# Minibinder swaps against 2-C-methyl-D-erythritol 4-phosphate cytidylyltransferase

The target was 2-C-methyl-D-erythritol 4-phosphate cytidylyltransferase from Planctomycetota.

Target sequence: MSKFAVILPAAGSSSRFKLQPRKKPFVEIAGRAVWLRAADPFLNHPQVVQVIVVISPADHDWFREQYAPHLAFQNIDVVLGGAERADSVGNALARLKPEVEYIAVHDAARPVLAVEWVNRVFAAAERDGAALLATPITSTIKRASAEGRVVETVPRAGLWAAQTPQVFRRGVLEEAYARRGDLQPTDEASLVEALGHPVTLVEGSPLNIKITAHEDLQFAELALQALPKPSTLSRLHPFRDDPETGLPSTAADR

Starting binder sequence: DIEKFMRIFEEILRNELENAEDSEAGEERIEQLFENFEKFMKKNFPGFEEELKGYIEYLKELLAR

Predicted starting complex, target first:
Amino acid sequence: MSKFAVILPAAGSSSRFKLQPRKKPFVEIAGRAVWLRAADPFLNHPQVVQVIVVISPADHDWFREQYAPHLAFQNIDVVLGGAERADSVGNALARLKPEVEYIAVHDAARPVLAVEWVNRVFAAAERDGAALLATPITSTIKRASAEGRVVETVPRAGLWAAQTPQVFRRGVLEEAYARRGDLQPTDEASLVEALGHPVTLVEGSPLNIKITAHEDLQFAELALQALPKPSTLSRLHPFRDDPETGLPSTAADR
Amino acid sequence: DIEKFMRIFEEILRNELENAEDSEAGEERIEQLFENFEKFMKKNFPGFEEELKGYIEYLKELLAR
């Protein structure tokens, strides 16, 4: 079984949402941080042997303190980010375990991700060396002027909106990073394209949104409820939703 | 806060069980989760090792039905 590492870039200069005190990946949906929800399908995935979250130097100490039990219990590695996305991903590449064969890069701000989509894009990357989730463009596309007027209608045939995960054979992505020079692309696939290596489109979902505005949180919460769930094991009953019966009564009163 | 960390662990364990494959690999991930929890709690709360051991045994007994 091929061994994957997953890199979650969360070091970008994310603006805070208006009316929210936290950066976008650290905002919560139903009591769980966006970045953790983005990581969940990988943390439970049998092919994933390493999960790396990339955190800006400014957020590092706070992040490690805030999420110490999650990092420890689920073996999540923290790597310091660089000036730009490509620098941050490059820093994570330097920390890959020796046994890692494939690398997935997934936006920490994409909390709605079905395991079935992960399985399809992983399989495509195993077959073709490079694959990403994407959705075909279904709306008419307009090019705008700086003043906000329509310049033209752009033909949409063959256009797709890229999503993540973007998944690569290790050697392919490492070569792309070694040859990138000063390029600062918006995604990792662009660097692989610059090598002339083909990149396979795998159809994702409109539910796999990137959180960019406050209203996206409400959509993401509903979309999470809409995801297919895996089969439930018969062992789920031992943990009733009653924390008082799940803890020793004498353990903690501080 | 020891009780807070126990609640976080229970939430993570429940999530792992809901998503776990019924396989040797799924069982190994659950065992690794308990080992990580025990190591973390021993390091952060060295005065509570007996209570921690009892709590871990209780959770494992619930899973062993």

All structures and changes in binding were predicted by computation, and none was checked by experiment.

## 1. Asn15 and Asn36

Applied to the starting binder, lysine in place of Asn15 and phenylalanine in place of Asn36 were predicted to be highly detrimental to binding. On binder helix 2, Asn36 had hydrogen-bonded to the target's Asn75 and Phe73 backbone, whereas Asn15 had only grazed the target. A phenyl ring cannot make those bonds, making it the likelier culprit, but the mutant could not be placed reliably on the target. The starting binder remained the running best.

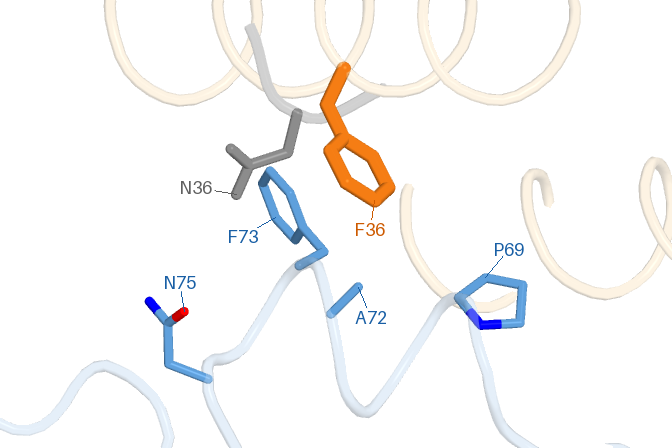
Phenylalanine (orange) in place of Asn36 (gray), with target Pro69, Ala72, Phe73 and Asn75 in blue. Each close-up shows one of several predicted models, with close polar atoms joined by dashes; a bond that most other predictions lack is treated as absent in the text.

## 2. Glu18 and Leu63

Incorporating tyrosine in place of Glu18 and glutamine in place of Leu63 was expected to leave affinity about the same. Position 18 traded a faint contact with target Pro230 for faint ones with Lys229 and Thr232, and position 63 stayed out of the interface. The pose shifted and binder Glu16 lost its hydrogen bond to target Gln74, with no evident net cost. Neither swap was kept.

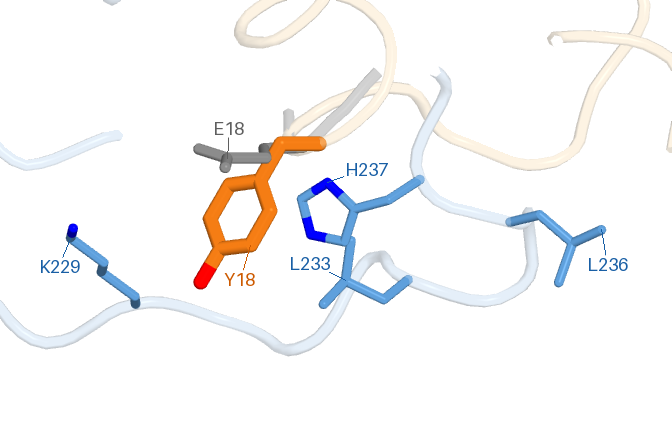
Tyrosine in place of Glu18, with target Lys229, Leu233, Leu236 and His237.

## 3. Phe5 and Asn19

A mutant with tyrosine in place of Phe5 and serine in place of Asn19 was predicted to come out ahead of the running best. Tyr5 preserved the aromatic packing against target Pro69, while Ser19 only brushed target Asn44. In the shifted pose, binder Ile8 reached target Phe73 and binder Glu16 lost its bond to target Gln74. The added nonpolar contact may explain the gain, though neither swap can be credited alone. Both were carried forward.

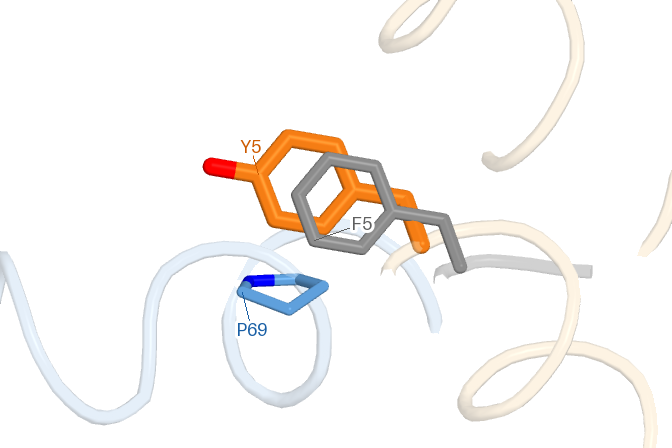
Tyrosine in place of Phe5, with target Pro69.

## 4. Leu17 and Glu61

Valine in place of Leu17 and arginine in place of Glu61 were predicted to be neutral for binding. Neither position held a lasting target contact before or after, which probably explains why a smaller side chain and a charge reversal mattered so little. The running best was unchanged.

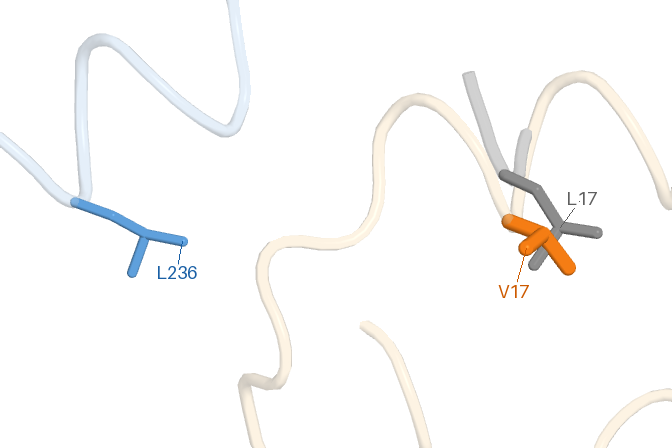
Valine in place of Leu17, with target Leu236.

## 5. Glu11 and Asn15

Incorporating aspartate in place of Glu11 and arginine in place of Asn15 was expected to boost affinity. Glu11 had lacked a steady partner, but the shorter Asp11 formed a salt bridge with target Arg32. Position 15 went from grazing target Asn44 to lying against Arg32 as well. That brought two positive charges together, a cost the nearby aspartate may have offset. Both swaps joined the running best.

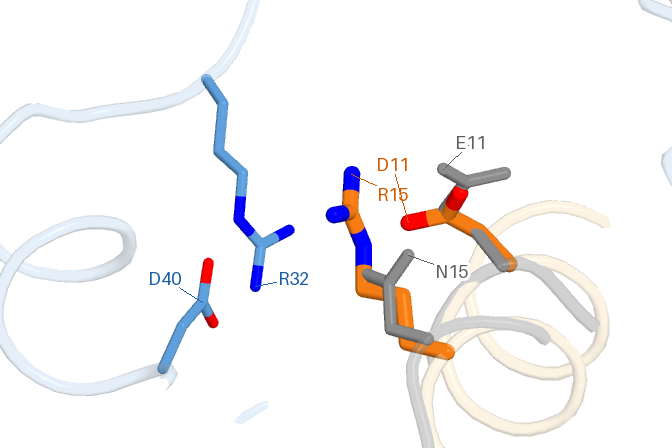
Arginine in place of Asn15 and aspartate in place of Glu11, with target Arg32 and Asp40.

## 6. Leu33 and Phe40

With proline in place of Leu33 and serine in place of Phe40, the binder was predicted to fall far behind the running best. Phe40 had covered target Ala68, Pro69, Ala72 and Phe73, of which the small, polar serine reached only Phe73. Pro33 kept little of leucine's contact with that same ring, and proline also tends to disrupt helices. Either swap could have done the damage, and both were dropped.

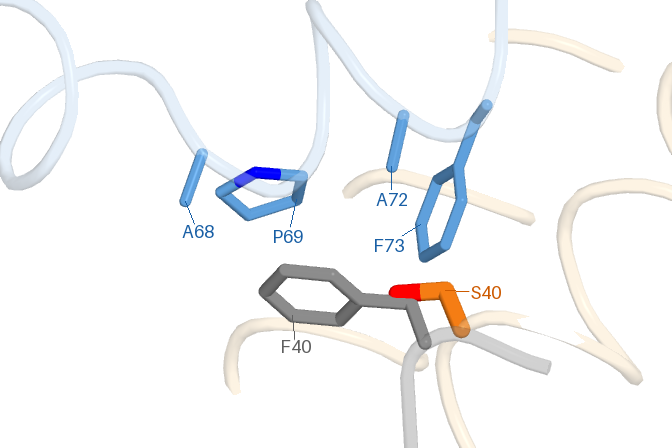
Serine in place of Phe40, with target Ala68, Pro69, Ala72 and Phe73.

## 7. Glu16 and Leu59

Applied together, lysine in place of Glu16 and asparagine in place of Leu59 were predicted to benefit binding. Glu16 had simply rested against target Asn44, whereas Lys16 hydrogen-bonded to it and to the backbone of target Leu43. Lysine can donate a hydrogen bond to a carbonyl oxygen, which a charged glutamate cannot. Position 59 merely lost a faint contact with target Leu247, so Lys16 seemed the likelier contributor. Both swaps were kept.

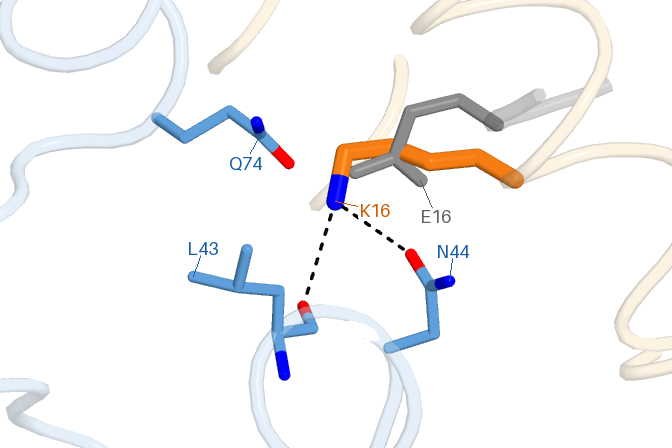
Lysine in place of Glu16, with target Leu43, Asn44 and Gln74.

## 8. Arg14 and Glu18

Introducing glycine in place of Arg14 and alanine in place of Glu18 was not expected to alter affinity appreciably. Arg14 had only skimmed target His237, so there was little to lose. Ala18 still lay against target Pro230 and also met Thr232, suggesting that this spot did not need glutamate's charge. The mutant was set aside.

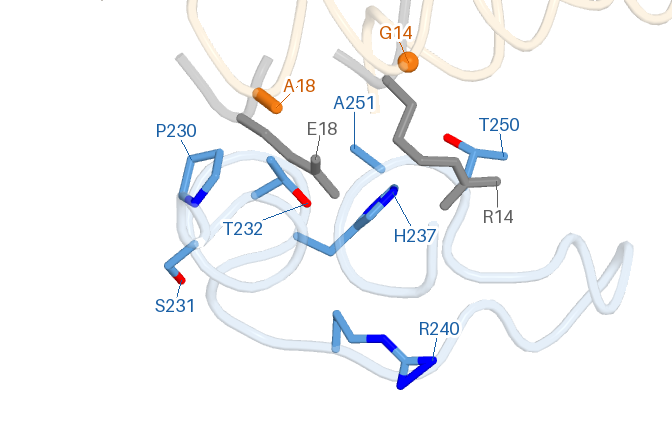
Alanine in place of Glu18 and glycine in place of Arg14, with target residues including Pro230, Thr232 and His237.

## 9. Arg29 and Arg65

A mutant carrying valine in place of Arg29 and glutamate in place of Arg65 was predicted to come out level with the running best. Val29 gave up arginine's hydrogen bond to the backbone of target Asn44, and Glu65 lost a marginal contact with target Leu236. That hydrogen bond was apparently dispensable. Neither swap was retained.

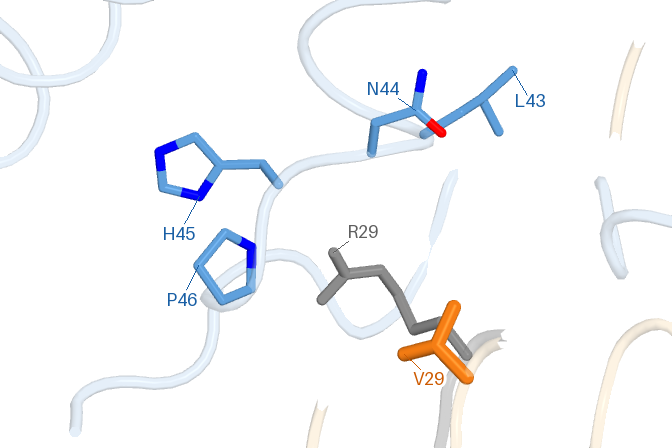
Valine in place of Arg29, with target Leu43, Asn44, His45 and Pro46.

## 10. Ile12 and Arg29

Glutamine in place of Ile12 and tyrosine in place of Arg29 were predicted to be strongly detrimental to binding. Ile12 had sat against target Phe73 and Gln74, but the polar glutamine kept only Gln74. Position 29 moved its hydrogen bond from the target's Asn44 backbone to Gln74. Since losing the Asn44 bond had been tolerated in mutant 9, poorer packing around Phe73 was the more plausible cause. Both swaps were discarded.

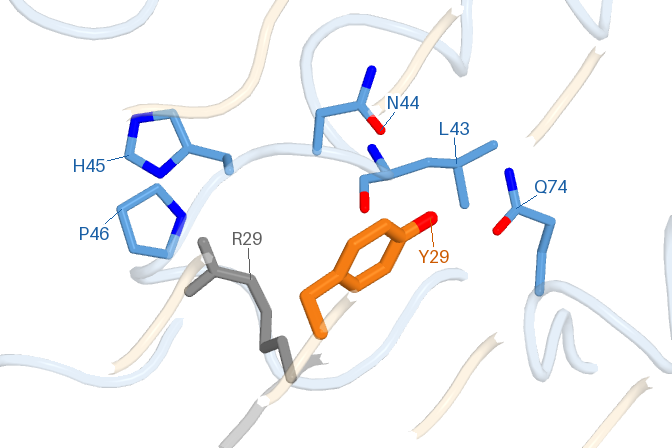
Tyrosine in place of Arg29, with target Leu43, Asn44, His45, Pro46 and Gln74.

## 11. Asp11 and Lys16

Incorporating tyrosine in place of Asp11 and valine in place of Lys16 was expected to reduce affinity sharply. The salt bridge to target Arg32 vanished, binder Arg15 left that residue too, and valine could not replace lysine's hydrogen bonds to target Leu43 and Asn44. Tyr11 lay against target Arg32, Asp241, Asp242 and Pro243, but this apparently did not compensate for the lost polar contacts. The running best stood.

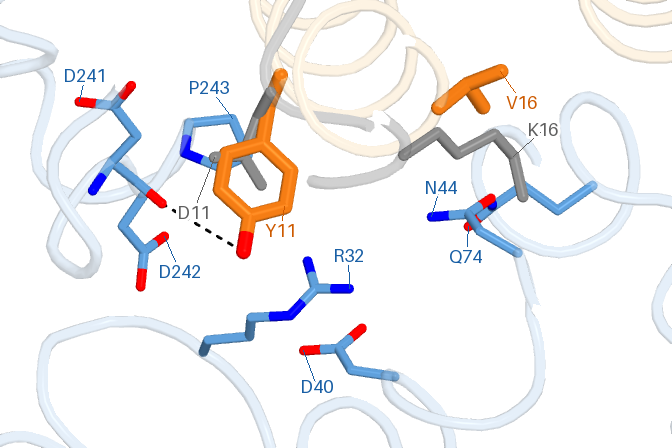
Tyrosine in place of Asp11 and valine in place of Lys16, with target residues including Arg32, Asn44 and Asp241 to Pro243.

## 12. Ile8 and Leu62

With phenylalanine in place of Ile8 and valine in place of Leu62, the binder was predicted to finish far behind the running best. Ile8 had fitted against target Pro69, His70 and Phe73, but in the shifted pose Phe8 missed Phe73. Position 62 had no stable target contact either way. The ring was probably a poor fit, although valine may also have weakened binder helix 3. Neither swap was kept.

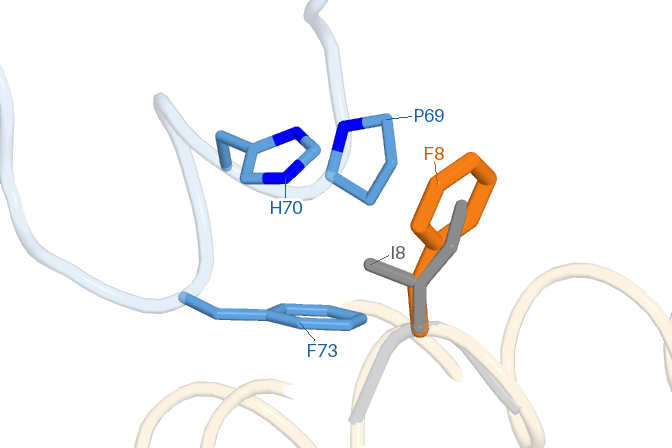
Phenylalanine in place of Ile8, with the old binder overlaid on the new pose beside target Pro69, His70 and Phe73.

## 13. Arg29 and Phe40

Applied to this binder, serine in place of Arg29 and asparagine in place of Phe40 were predicted to be very harmful to binding. Ser29 lost the bond to target Asn44, and Asn40 no longer reached target Ala68 or Pro69. As the pose moved, binder Ile8 came off target Phe73. New contacts from binder Lys4, Tyr5 and Met6 seemingly could not make up for the missing ring. The mutant was dropped.

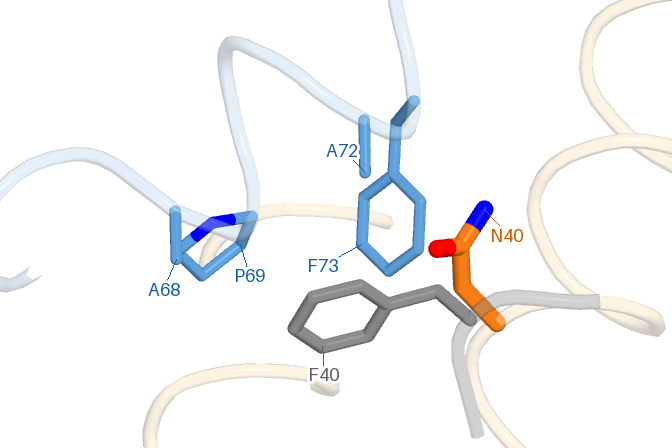
Asparagine in place of Phe40, with target Ala68, Pro69, Ala72 and Phe73.

## 14. Arg14 and Ala20

Introducing tyrosine in place of Arg14 and arginine in place of Ala20 was expected to make little difference to affinity. Tyr14 settled against target His237, which arginine had only grazed, and position 20 remained without a partner. Binder Arg29 gained contact with target Pro46 while binder Ser19 lost its packing against target Asn44, so small gains and losses may have cancelled. Neither swap was adopted.

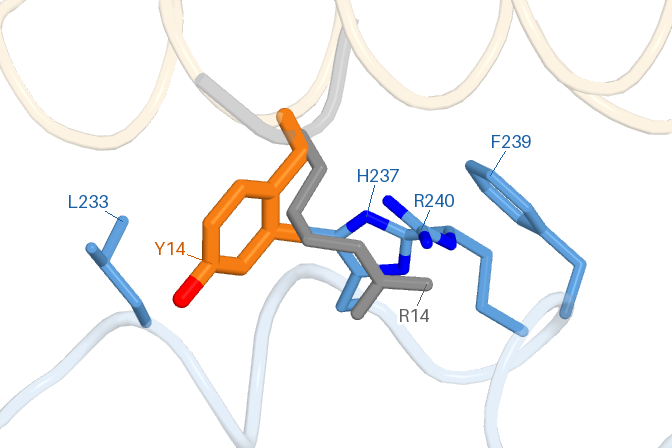
Tyrosine in place of Arg14, with target Leu233, His237, Phe239 and Arg240.

## 15. Arg15 and Arg29

A mutant with glutamate in place of Arg15 and leucine in place of Arg29 was predicted to finish level with the running best. Arg15 had sat near the like charges of target Arg32 and Arg37. Glu15 removed that conflict and hydrogen-bonded to target Asn44, but met another like charge in target Asp40, and binder Asp11 lost its salt bridge. Leu29 replaced the hydrogen bond to target Asn44 with packing. These trades appeared to balance, and the running best stayed.

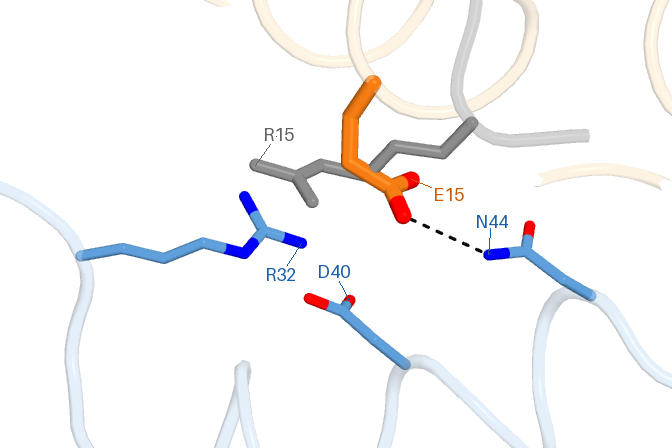
Glutamate in place of Arg15, with target Arg32, Asp40 and Asn44.

## 16. Glu3 and Phe40

Aspartate in place of Glu3 and glutamine in place of Phe40 were predicted to be detrimental to binding. Asp3 hardly reached target Arg240, while Gln40 gave up target Ala68 and Pro69. Binder Ile8 and Leu33 both came off target Phe73, although Tyr5 moved onto it. New hydrogen bonds from binder Lys4 and Asn36 to the target backbone may have softened the loss, but a polar residue again seemed a poor substitute for Phe40. Both swaps were rejected.

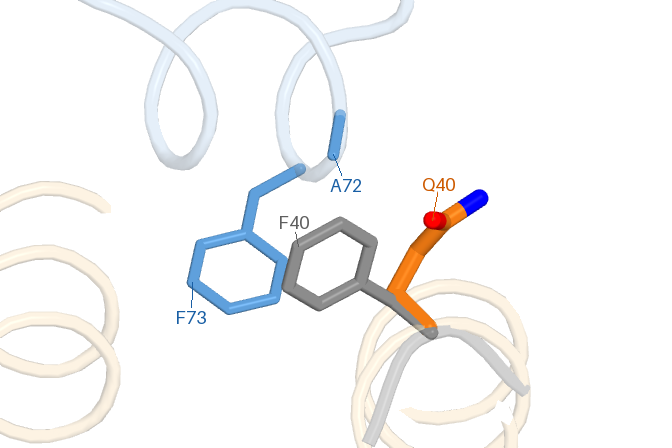
Glutamine in place of Phe40, with the old binder overlaid on the new pose beside target Ala72 and Phe73.

## 17. Arg14, Gly26 and Arg29

Incorporating glycine in place of Arg14, methionine in place of Gly26 and lysine in place of Arg29 was expected to boost affinity. Where Gly26 had made no lasting contact, Met26 lay against target Asn44 and Pro46, and binder Ala25 also met Pro46. Lys29 hydrogen-bonded to the target backbone at Val48 instead of Asn44. Gly14 had no steady partner and had been part of a neutral pair in mutant 8, so the gain probably came from helix 2 engaging this target loop. All three swaps were carried forward.

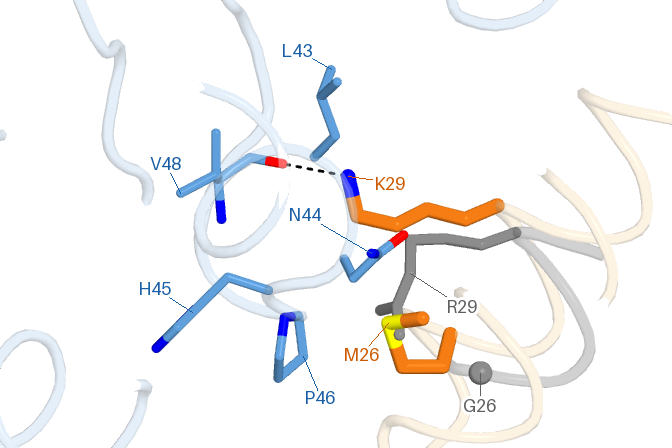
Lysine in place of Arg29 and methionine in place of Gly26, with target Leu43 to Pro46 and Val48.

## 18. Glu3, Lys4 and Ser19

With proline in place of Glu3, tyrosine in place of Lys4 and alanine in place of Ser19, the binder was predicted to come out level with the running best. Pro3 stayed clear of the interface, and Tyr4 only brushed target Pro69. Ala19 rested more fully against target Asn44, perhaps offset by binder Glu21 leaving target Pro46. None of these swaps was kept.

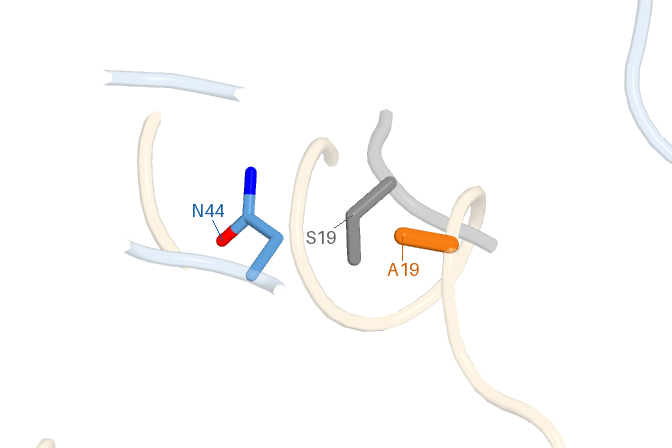
Alanine in place of Ser19, with target Asn44.

## The overall best and what the predictions favored

Mutant 17 was the overall best, predicted to bind far better than the starting binder. It carried Tyr5, Asp11, Gly14, Arg15, Lys16, Ser19, Met26, Lys29 and Asn59.

Final binder sequence: DIEKYMRIFEDILGRKLESAEDSEAMEEKIEQLFENFEKFMKKNFPGFEEELKGYIEYNKELLAR

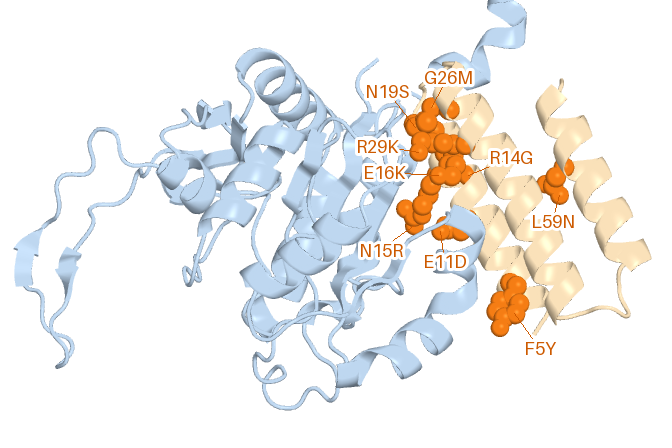
The whole final complex, with the target pale blue, the binder pale orange and side chains that differ from the start as orange spheres.

The predictions favored nonpolar packing over the target's Ala68 to Phe73 patch, supplied by aromatic residues at binder positions 5, 9, 37 and 40 and aliphatic ones at 8, 12 and 33. Positions 9 and 37 were never varied, so their role rested on contacts alone.

Around that core, they favored a small amide at binder position 36 for the target's Asn75 and nearby backbone, a hydrogen-bond donor such as lysine at 16 for target Leu43 and Asn44, and aspartate at 11 with arginine at 15 beside target Arg32. Methionine at 26 with lysine at 29 suited the target loop around Pro46. Because swaps always came in groups, these individual roles remained inferences.

The changes to avoid, on the same evidence, were polar residues at binder positions 12 and 40, bulky rings at 8 and 36, proline at 33, and removing the charged side chains at 11 and 16 together.